The target is a carrier domain-containing protein from Streptomyces: MAEQLIVDALVRLIVRHFEMDPAQLSADSNLQHLGLDSIALAELLVVVEEETGIEVPLTDQAMPAGPEVTLAAVADYVARFTDESTRAVLHTLAAAPADVDA

The starting nanobody, numbered sequentially along its chain: DVQLVESGGGLVQPGGSLRLSCAASGFTVGTNSYGWFRQAPGKEREFIGAIYARNGRTFYAVSVKGRFTISRDNSKNTLYLQMNSLRPEDTAVYYCAAVLSGDDDDSGWTIYWGQGTLVTVSS

Modelled complex:
């Protein structure tokens, strides 16, 4: 189950870092259709760690892979490494102003 | 055929530096993203950094950021990893990897791996 808090945080990071339109992003979004290959996913996860402190393993066996990977699958992966302190940071990130509300 | 060949590994003291090379053949460097991975004994192969071929942007895993630098020489079709401030935890076989996609990203991509070069940081 993808947690909406984490999905919302990922959307904000993708909008800022990859300059994507938030209207095209949802939990169902397919990374490959967004043009985000496995290296771009590794970059996103590095940004997650830098912004939140969530230490997400970047191993080729652990990261979501394949043509079917959705934003929800990425959020599920991040959730496995989230704790109470990093969850508080996720709330701050997901609540960031304006760009996502459109 | 696509080939990636790493070289430059060796034994280095903690705090030291080492430069790895990855010679690419069978494809054009300017159309693909390249990354460096490493595999420590008994561990899974992990991502350490990449460079986008199209625009030269680089990014790094947090564990190596500020210490490792990726660069390339398109005229030699070669990718480099400059490793500084090495620690015993950096001991691993280092692999370069290339992500090749078809003309259309919708159909997917394939990762090609080199054979690896061993870096040992002795304590």
């Amino acid at each position: 189950m993808a947690e909406q808090l984490i999905v919302d945080a990922l959307v904000r990071l993708i909008v800022r870092h990859f300059e994507m339109d938030p209207a095209q992003l949802s939990a169902d979004s397919n990374l490959q259709h967004l043009g985000l290959d496995s290296i771009a996913l590794a970059e996103l996860l590095v940004v997650v760690e830098e912004e939140t402190g969530i230490e997400v393993p970047l191993t080729d066996q652990a990261m979501p892979a394949g043509p079917e990977v959705t934003l929800a699958a990425v959020a599920d992966y991040v959730a496995r490494f989230t704790d109470e302190s990093t969850r508080a940071v996720l709330h701050t990130l997901a609540a960031a102003p304006a760009d996502v509300d459109a | 055929d696509v080939q990636l060949v790493e070289s430059g590994g060796g034994l280095v003291q903690p705090g030291g530096s080492l430069r790895l090379s990855c010679a690419a053949s069978g494809f054009t460097v300017g159309t693909n993203s390249y990354g460096w991975f490493r595999q420590a004994p008994g561990k899974e192969r992990e991502f350490i950094g990449a460079i986008y071929a199209r625009n030269g942007r680089t990014f790094y895993a947090v564990s190596v950021k500020g210490r490792f630098t990726i660069s390339r020489d398109n005229s030699k079709n070669t990718l480099y990893l400059q490793m500084n401030s090495l620690r015993p935890e950096d001991t691993a076989v280092y692999y370069c990897a290339a992500v090749l996609s078809g003309d259309d990203d919708d159909s997917g991509w394939t990762i090609y791996w080199g054979q690896g070069t061993l870096v040992t940081v002795s304590s």

All structures and effects described here come from computational prediction, not measurement, and may not reflect real binding.

## Mutant 1

The first edits to the binder are p.Tyr34Leu/p.Ala50Met/p.Gly108Asn. Tyr34 and Ala50 graze target Ile39, and Gly108 grazes target Gln32; residues not marked as the target's belong to the binder. Computed against the starting baseline, the combination is strongly negative for binding.

No reliable pose emerges, so the edits are dropped. Larger side chains at positions 50 and 108 may crowd the interface, but no single edit can be blamed.

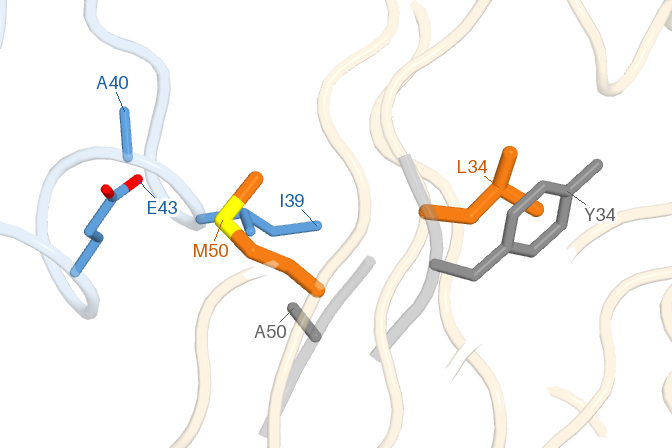
Edits p.Ala50Met/p.Tyr34Leu near target Ile39, Ala40 and Glu43, with old side chains gray, new ones orange and target residues blue. The close-ups each come from a single predicted structure, whose polar contacts are dashed; the discussion ignores those that don't recur across predictions.

## Mutant 2

In CDR2, p.Ala53Pro replaces a residue with no lasting target contact. Applied to this binder, it yields a much tighter predicted complex and becomes the baseline.

Proline makes no lasting contact either, but Ser33 gains a hydrogen bond to target Asp37, and Phe47 and Ala50 settle against target Glu43, which loses its polar bonds to Tyr52 and Arg57. Proline restricts the backbone, so it probably acts through loop shape.

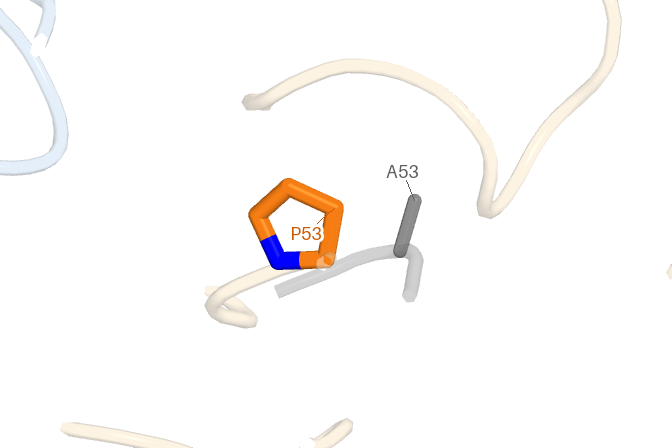
Edit p.Ala53Pro, with the old binder laid onto the new pose.

## Mutant 3

Next comes p.Ser33Asn/p.Ile51Arg/p.Phe59Leu. Ser33 contacts target Asp37 and Ile39, Ile51 brushes target Glu43, and Phe59 rests against target Phe18, Glu43 and Val47. After these edits, predicted affinity is far lower, and the baseline stands.

Asn33 keeps serine's partners and Arg51 stays marginal, while Leu59 trades target Phe18 for target Val46. Losing the broad aromatic ring may matter, though the three effects cannot be separated.

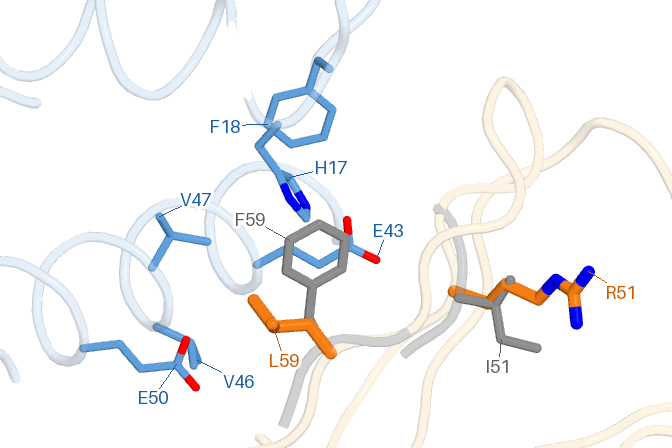
Edits p.Phe59Leu/p.Ile51Arg with target His17, Phe18, Glu43, Val46, Val47 and Glu50.

## Mutant 4

In p.Ser33Arg/p.Asn55Leu/p.Ser107Asn, the outgoing Ser33 hydrogen-bonds to target Asp37, Asn55 bonds to the backbone of target His17, and Ser107 skims target Gln32 and Pro67. The computed binding call is greatly weakened relative to the baseline.

Arg33 forms a salt bridge with target Asp37, and Asn107 gains a backbone hydrogen bond with target Gln32. These apparently cannot offset the added bulk at position 33 or the bond that nonpolar Leu55 loses.

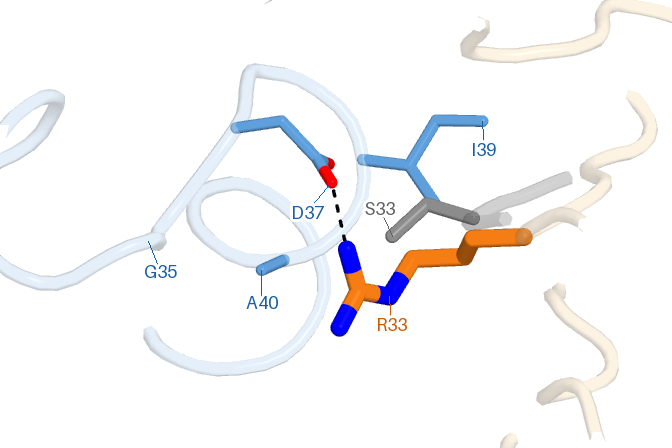
Edit p.Ser33Arg with target Gly35, Asp37, Ile39 and Ala40.

## Mutant 5

Alone, p.Ser33Phe replaces the small hydroxyl side chain beside target Asp37 and Ile39. Predicted binding after this edit is greatly reduced.

Phe33 still touches target Ile39, but the hydrogen bond disappears and the pose shifts. The ring is probably too large for this position.

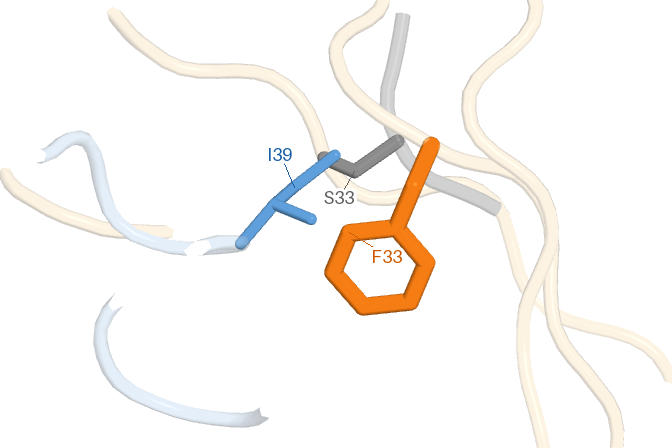
Edit p.Ser33Phe beside target Ile39, with the old binder laid onto the new pose.

## Mutant 6

The edit p.Ile51His alters a CDR2 residue that only brushes target Glu43. Computed against the baseline, it is negative for binding.

His51 has no steady target partner, the binder moves, and framework Glu44 loses target Thr59 and Gln61. Isoleucine may support the loop from within, which would explain such distant effects.

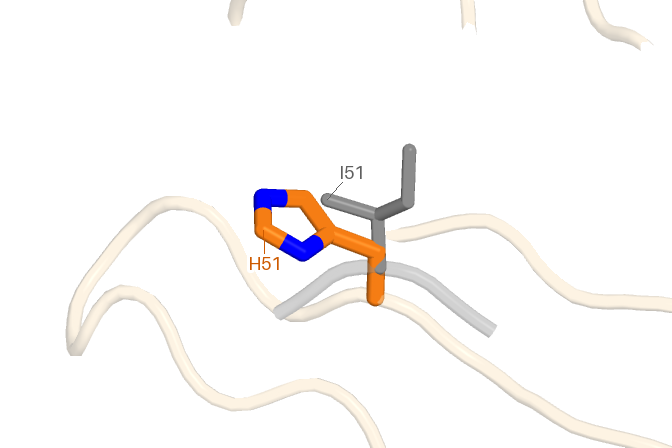
Edit p.Ile51His, with the old binder superposed on the new pose.

## Mutant 7

With p.Gly35Tyr/p.Phe59Lys/p.Ser107Arg, every CDR changes. Gly35 lightly touches target Ile39, Phe59 lies against target Phe18, Glu43 and Val47, and Ser107 skims target Gln32 and Pro67. These edits are predicted to yield a much looser binder.

There is no trustworthy pose from which to read contacts. Crowding around target Ile39 and loss of the Phe59 ring are both plausible causes.

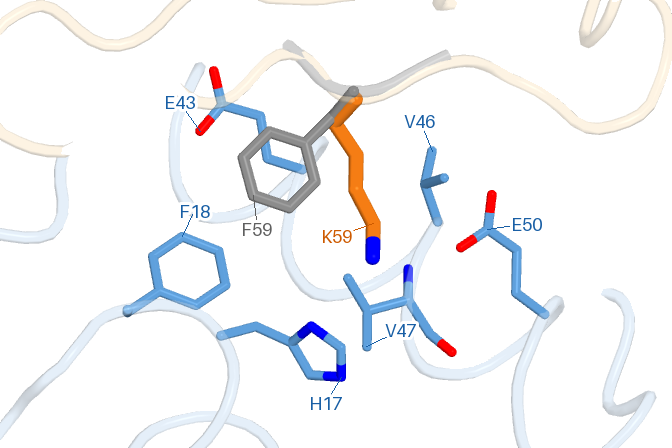
Edit p.Phe59Lys laid onto the earlier pose, with target residues including Phe18, Glu43 and Val47.

## Mutant 8

The edit p.Arg57Asn shortens a CDR2 side chain that both leans on target His17 and hydrogen-bonds to it. Afterward, the expected affinity is much lower.

Asn57 holds no steady contact, and Phe59 loses target Phe18. Asparagine can form hydrogen bonds, but it probably lacks the reach needed here.

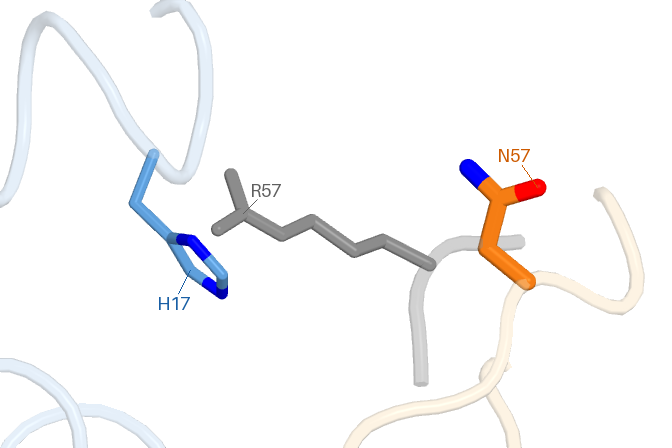
Edit p.Arg57Asn beside target His17.

## Mutant 9

At the same position, p.Arg57Tyr replaces that partner of target His17 with an aromatic residue. The prediction calls binding greatly weakened relative to the baseline.

Tyr57 reaches target His17 without hydrogen-bonding to it, and Asn55 also loses its bond there. Together, the two replacements suggest that packing is insufficient and that arginine's long, positively charged hydrogen-bond donor suits this site.

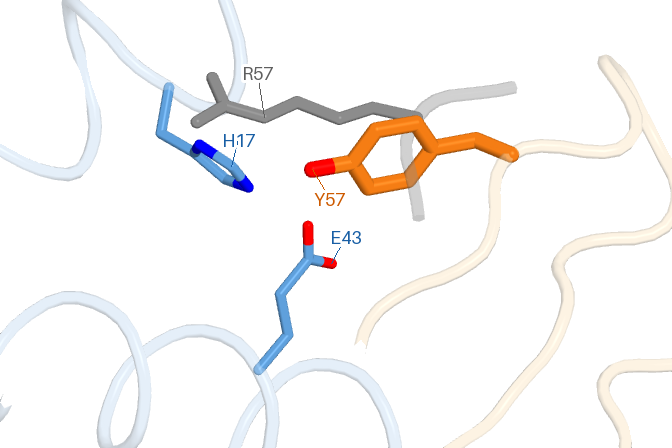
Edit p.Arg57Tyr with target His17 and Glu43.

## Mutant 10

The edit p.Asn55Asp turns the amide bonded to the backbone of target His17 into a carboxylate. Modelled binding after this edit is reduced.

Asp55 has no lasting target contact. Aspartate is about the size of asparagine, but its side chain cannot donate a hydrogen bond, which likely explains the loss. Its charge may also suit this acidic surface poorly.

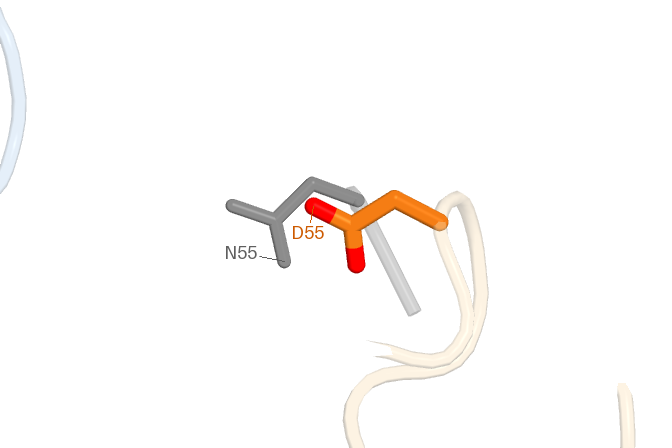
Edit p.Asn55Asp, with the old binder laid onto the new pose.

## Mutant 11

In CDR3, p.Thr110Ile changes a residue without a steady target partner. Computed against the baseline, the outcome is flat for binding, so threonine stays.

Ile110 also stays clear of the target. The pose shifts, with Ala50 and Tyr52 gaining target Ile39 while Phe47 and Ala50 leave target Glu43, and these exchanges may roughly cancel.

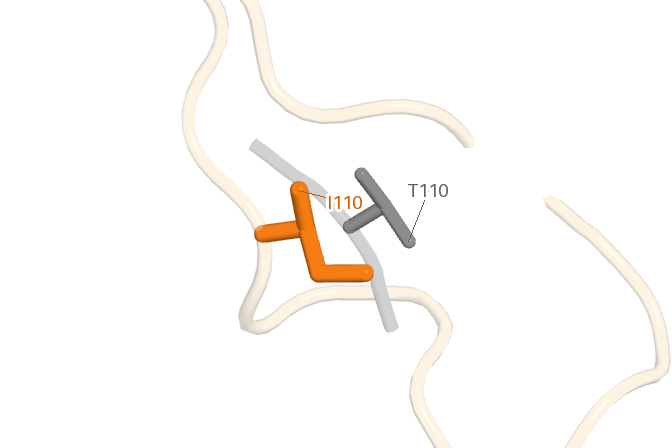
Edit p.Thr110Ile in close-up.

## Mutant 12

The edit p.Ala98Met enlarges a CDR3 residue that just reaches target Ile39. It yields a binder predicted to be about equivalent to the baseline and is not kept.

Met98 touches target Ile39 just as lightly. Extra hydrophobic bulk apparently offers little when it adds no packing against the target.

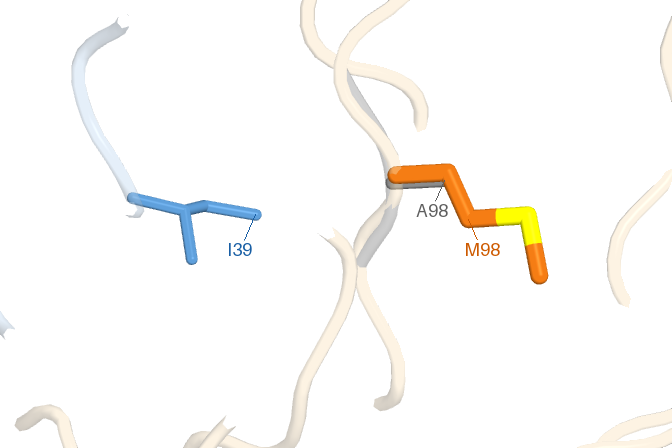
Edit p.Ala98Met beside target Ile39.

## Mutant 13

With p.Arg54Met, CDR2 loses a charged residue that grazes target Phe18 and Met20. After the edit, predicted affinity is far lower.

Met54 has no stable contact, Asn55 loses its bond to target His17, and Phe47 and Ala50 leave target Glu43. Arginine's faint contacts hardly explain so large a drop, so methionine may disturb how the loop sits.

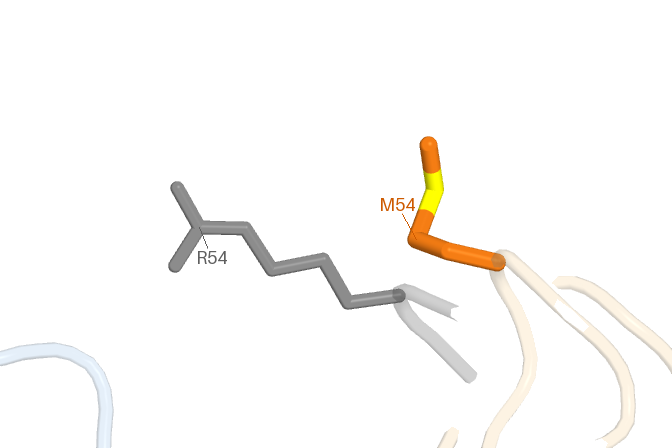
Edit p.Arg54Met, with the old binder superposed on the new pose.

## Mutant 14

The edit p.Ile111Tyr replaces a CDR3 residue in slight contact with target Ser38 and Ile39. The computed binding call is improved, and this mutant becomes the baseline, carrying Pro53 and Tyr111.

Tyr111 lies against target Ser38 and hydrogen-bonds to it. The pose shifts, bringing Ala50 and Tyr52 onto target Ile39 and bonding Tyr52 to target Glu43, while Ser33 loses its bond to target Asp37. A ring tipped with a hydroxyl seems well suited to reaching the target's small, polar serine.

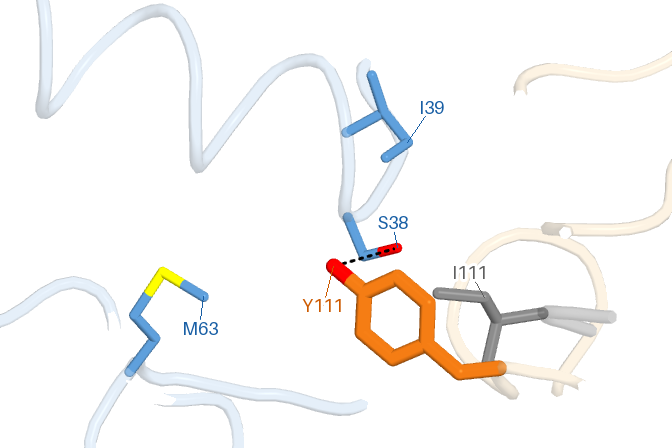
Edit p.Ile111Tyr with target Ser38, Ile39 and Met63.

## Mutant 15

Next, p.Tyr111Val exchanges the ring and hydroxyl that engage target Ser38 for a short, branched side chain. Expected binding after this edit is sharply reduced.

Val111 scarcely reaches target Ser38, and the pose moves again, taking Ala50 and Tyr52 off target Ile39. This reversal supports the inference that tyrosine helps set the binder's orientation.

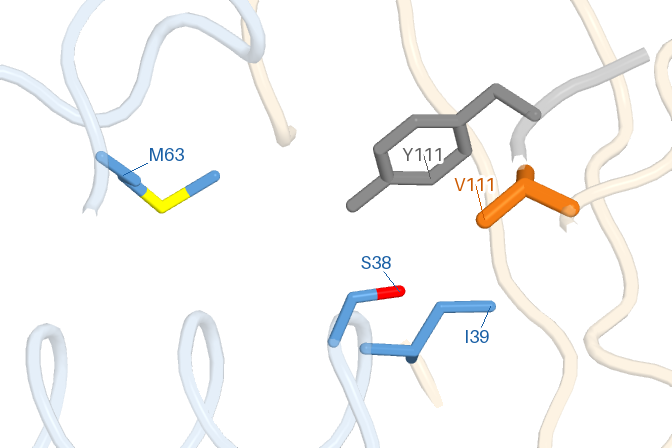
Edit p.Tyr111Val with target Ser38, Ile39 and Met63.

## Mutant 16

The combination is now p.Phe59Gly/p.Asp105Pro/p.Tyr111Phe. Phe59 covers target Ile39, Ala42, Glu43 and Val46, Asp105 brushes target Gln32 and Pro67, and Tyr111 bonds to target Ser38. Computed against the baseline, the result is strongly negative for binding.

Gly59 retains only a faint contact with target Glu43, Pro105 stays peripheral, and Phe111 meets target Ser38 and Ile39 without a hydrogen bond. Arg45 also loses its salt bridge to target Asp60. Both the missing ring and the missing hydroxyl may contribute.

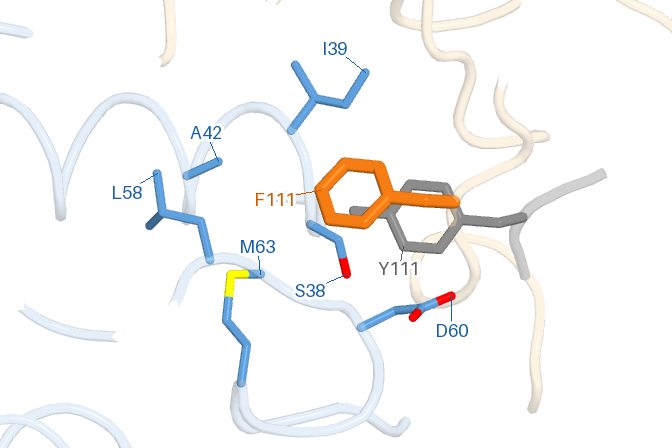
Edit p.Tyr111Phe with target Ser38, Ile39, Ala42, Leu58, Asp60 and Met63.

## Mutant 17

In p.Pro53Ala/p.Arg54Ser/p.Asp105Ala, neither Pro53 nor Arg54 has a steady target contact in the current pose, and Asp105 only brushes target Gln32 and Pro67. After these edits, predicted affinity is higher, and all three join Tyr111 in the baseline.

The new residues add no contacts, and Ser33 leaves target Ile39, so contacts do not explain the gain. Altered loop shape is one possibility. Proline's earlier benefit may depend on its surroundings, although its removal is not tested alone here.

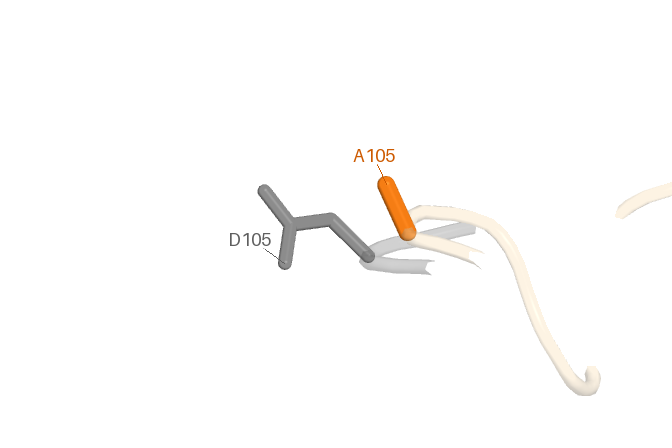
Edit p.Asp105Ala in close-up.

## Mutant 18

The edits p.Ala53Pro/p.Ala105Asp/p.Gly108Pro restore two earlier residues and replace a CDR3 glycine. Ala53 has no steady partner, Ala105 grazes target Gln32 and Pro67, and the Gly108 backbone hydrogen-bonds to target Ser38. Applied together, they yield a far looser binder in the prediction.

Asp105 gains contacts with target Gln32 and His33, but Pro108 trades the bonds to target Ser38 for contact with target Pro67, and Trp109 loses target Leu31 and Gln32. Proline lacks a backbone amide hydrogen, making position 108 a plausible but unproven cause.

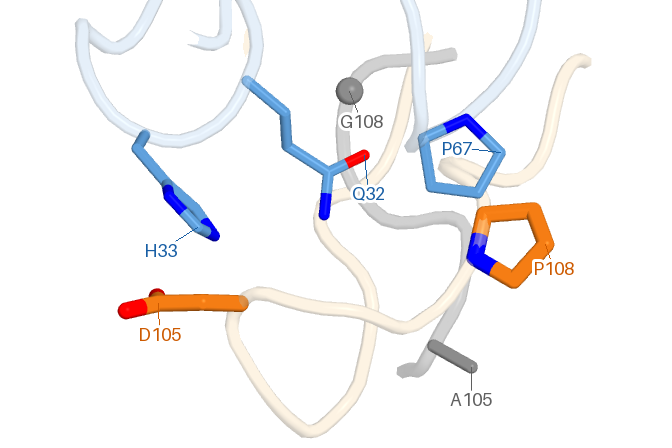
Edits p.Gly108Pro/p.Ala105Asp with target Gln32, His33 and Pro67, the old binder laid onto the new pose.

## Mutant 19

The edit p.Phe59Ala removes the ring lying across target Ile39, Ala42, Glu43 and Val46. The computed binding call is weakened relative to the baseline, so phenylalanine stays.

Ala59 keeps only target Glu43, and Tyr52 loses its hold on that residue. A methyl group probably covers too little of this helical face.

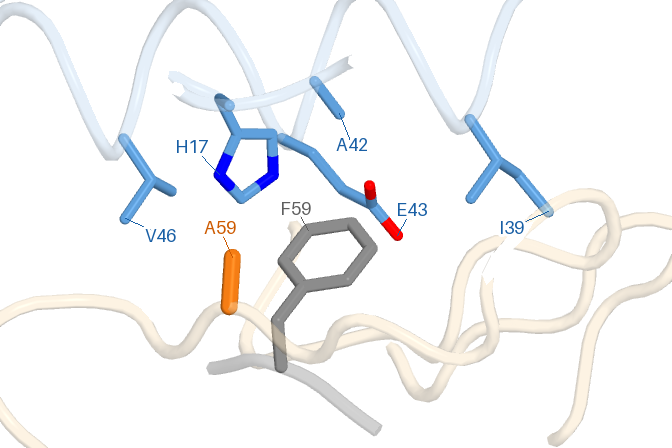
Edit p.Phe59Ala with target His17, Ile39, Ala42, Glu43 and Val46.

## What the predictions favor

The best design is mutant 17, which differs from the start by p.Arg54Ser/p.Asp105Ala/p.Ile111Tyr. Its interface is confidently modelled, and its predicted binding is far better than the start's.

Its sequence: DVQLVESGGGLVQPGGSLRLSCAASGFTVGTNSYGWFRQAPGKEREFIGAIYASNGRTFYAVSVKGRFTISRDNSKNTLYLQMNSLRPEDTAVYYCAAVLSGDDADSGWTYYWGQGTLVTVSS

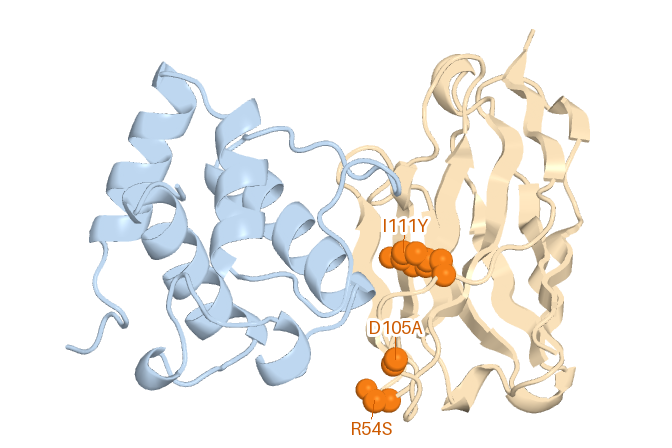
The final complex, with the target pale blue, the binder pale orange and side chains differing from the start as orange spheres.

The predictions favor aromatic side chains along the target helix containing Ser38, Ile39 and Glu43. Phe59 supplies broad packing, while Tyr52 and Tyr111 combine packing with hydrogen bonds. Trp109 spreads across target Leu31, Leu41 and the loop around target Pro67, beside a Gly108 backbone that bonds to target Ser38. Of these residues, only Phe59 and Tyr111 are tested by single edits.

The modelled interface also answers target acids with positive charges: Arg57 pairs with target Glu43, and framework Arg45 and Lys65 with target Asp60 and Glu50. Framework Phe47 adds packing and a backbone bond with target Leu58.

Around these contacts, the predictions favor a small residue at position 33, isoleucine at 51 and a hydrogen-bond donor at 55. They disfavor methionine at 54, replacing Arg57, and shrinking the aromatics at 59 or 111. With less certainty, because those edits come in groups, they also argue against bulk at 35 or 50 and against replacing Gly108.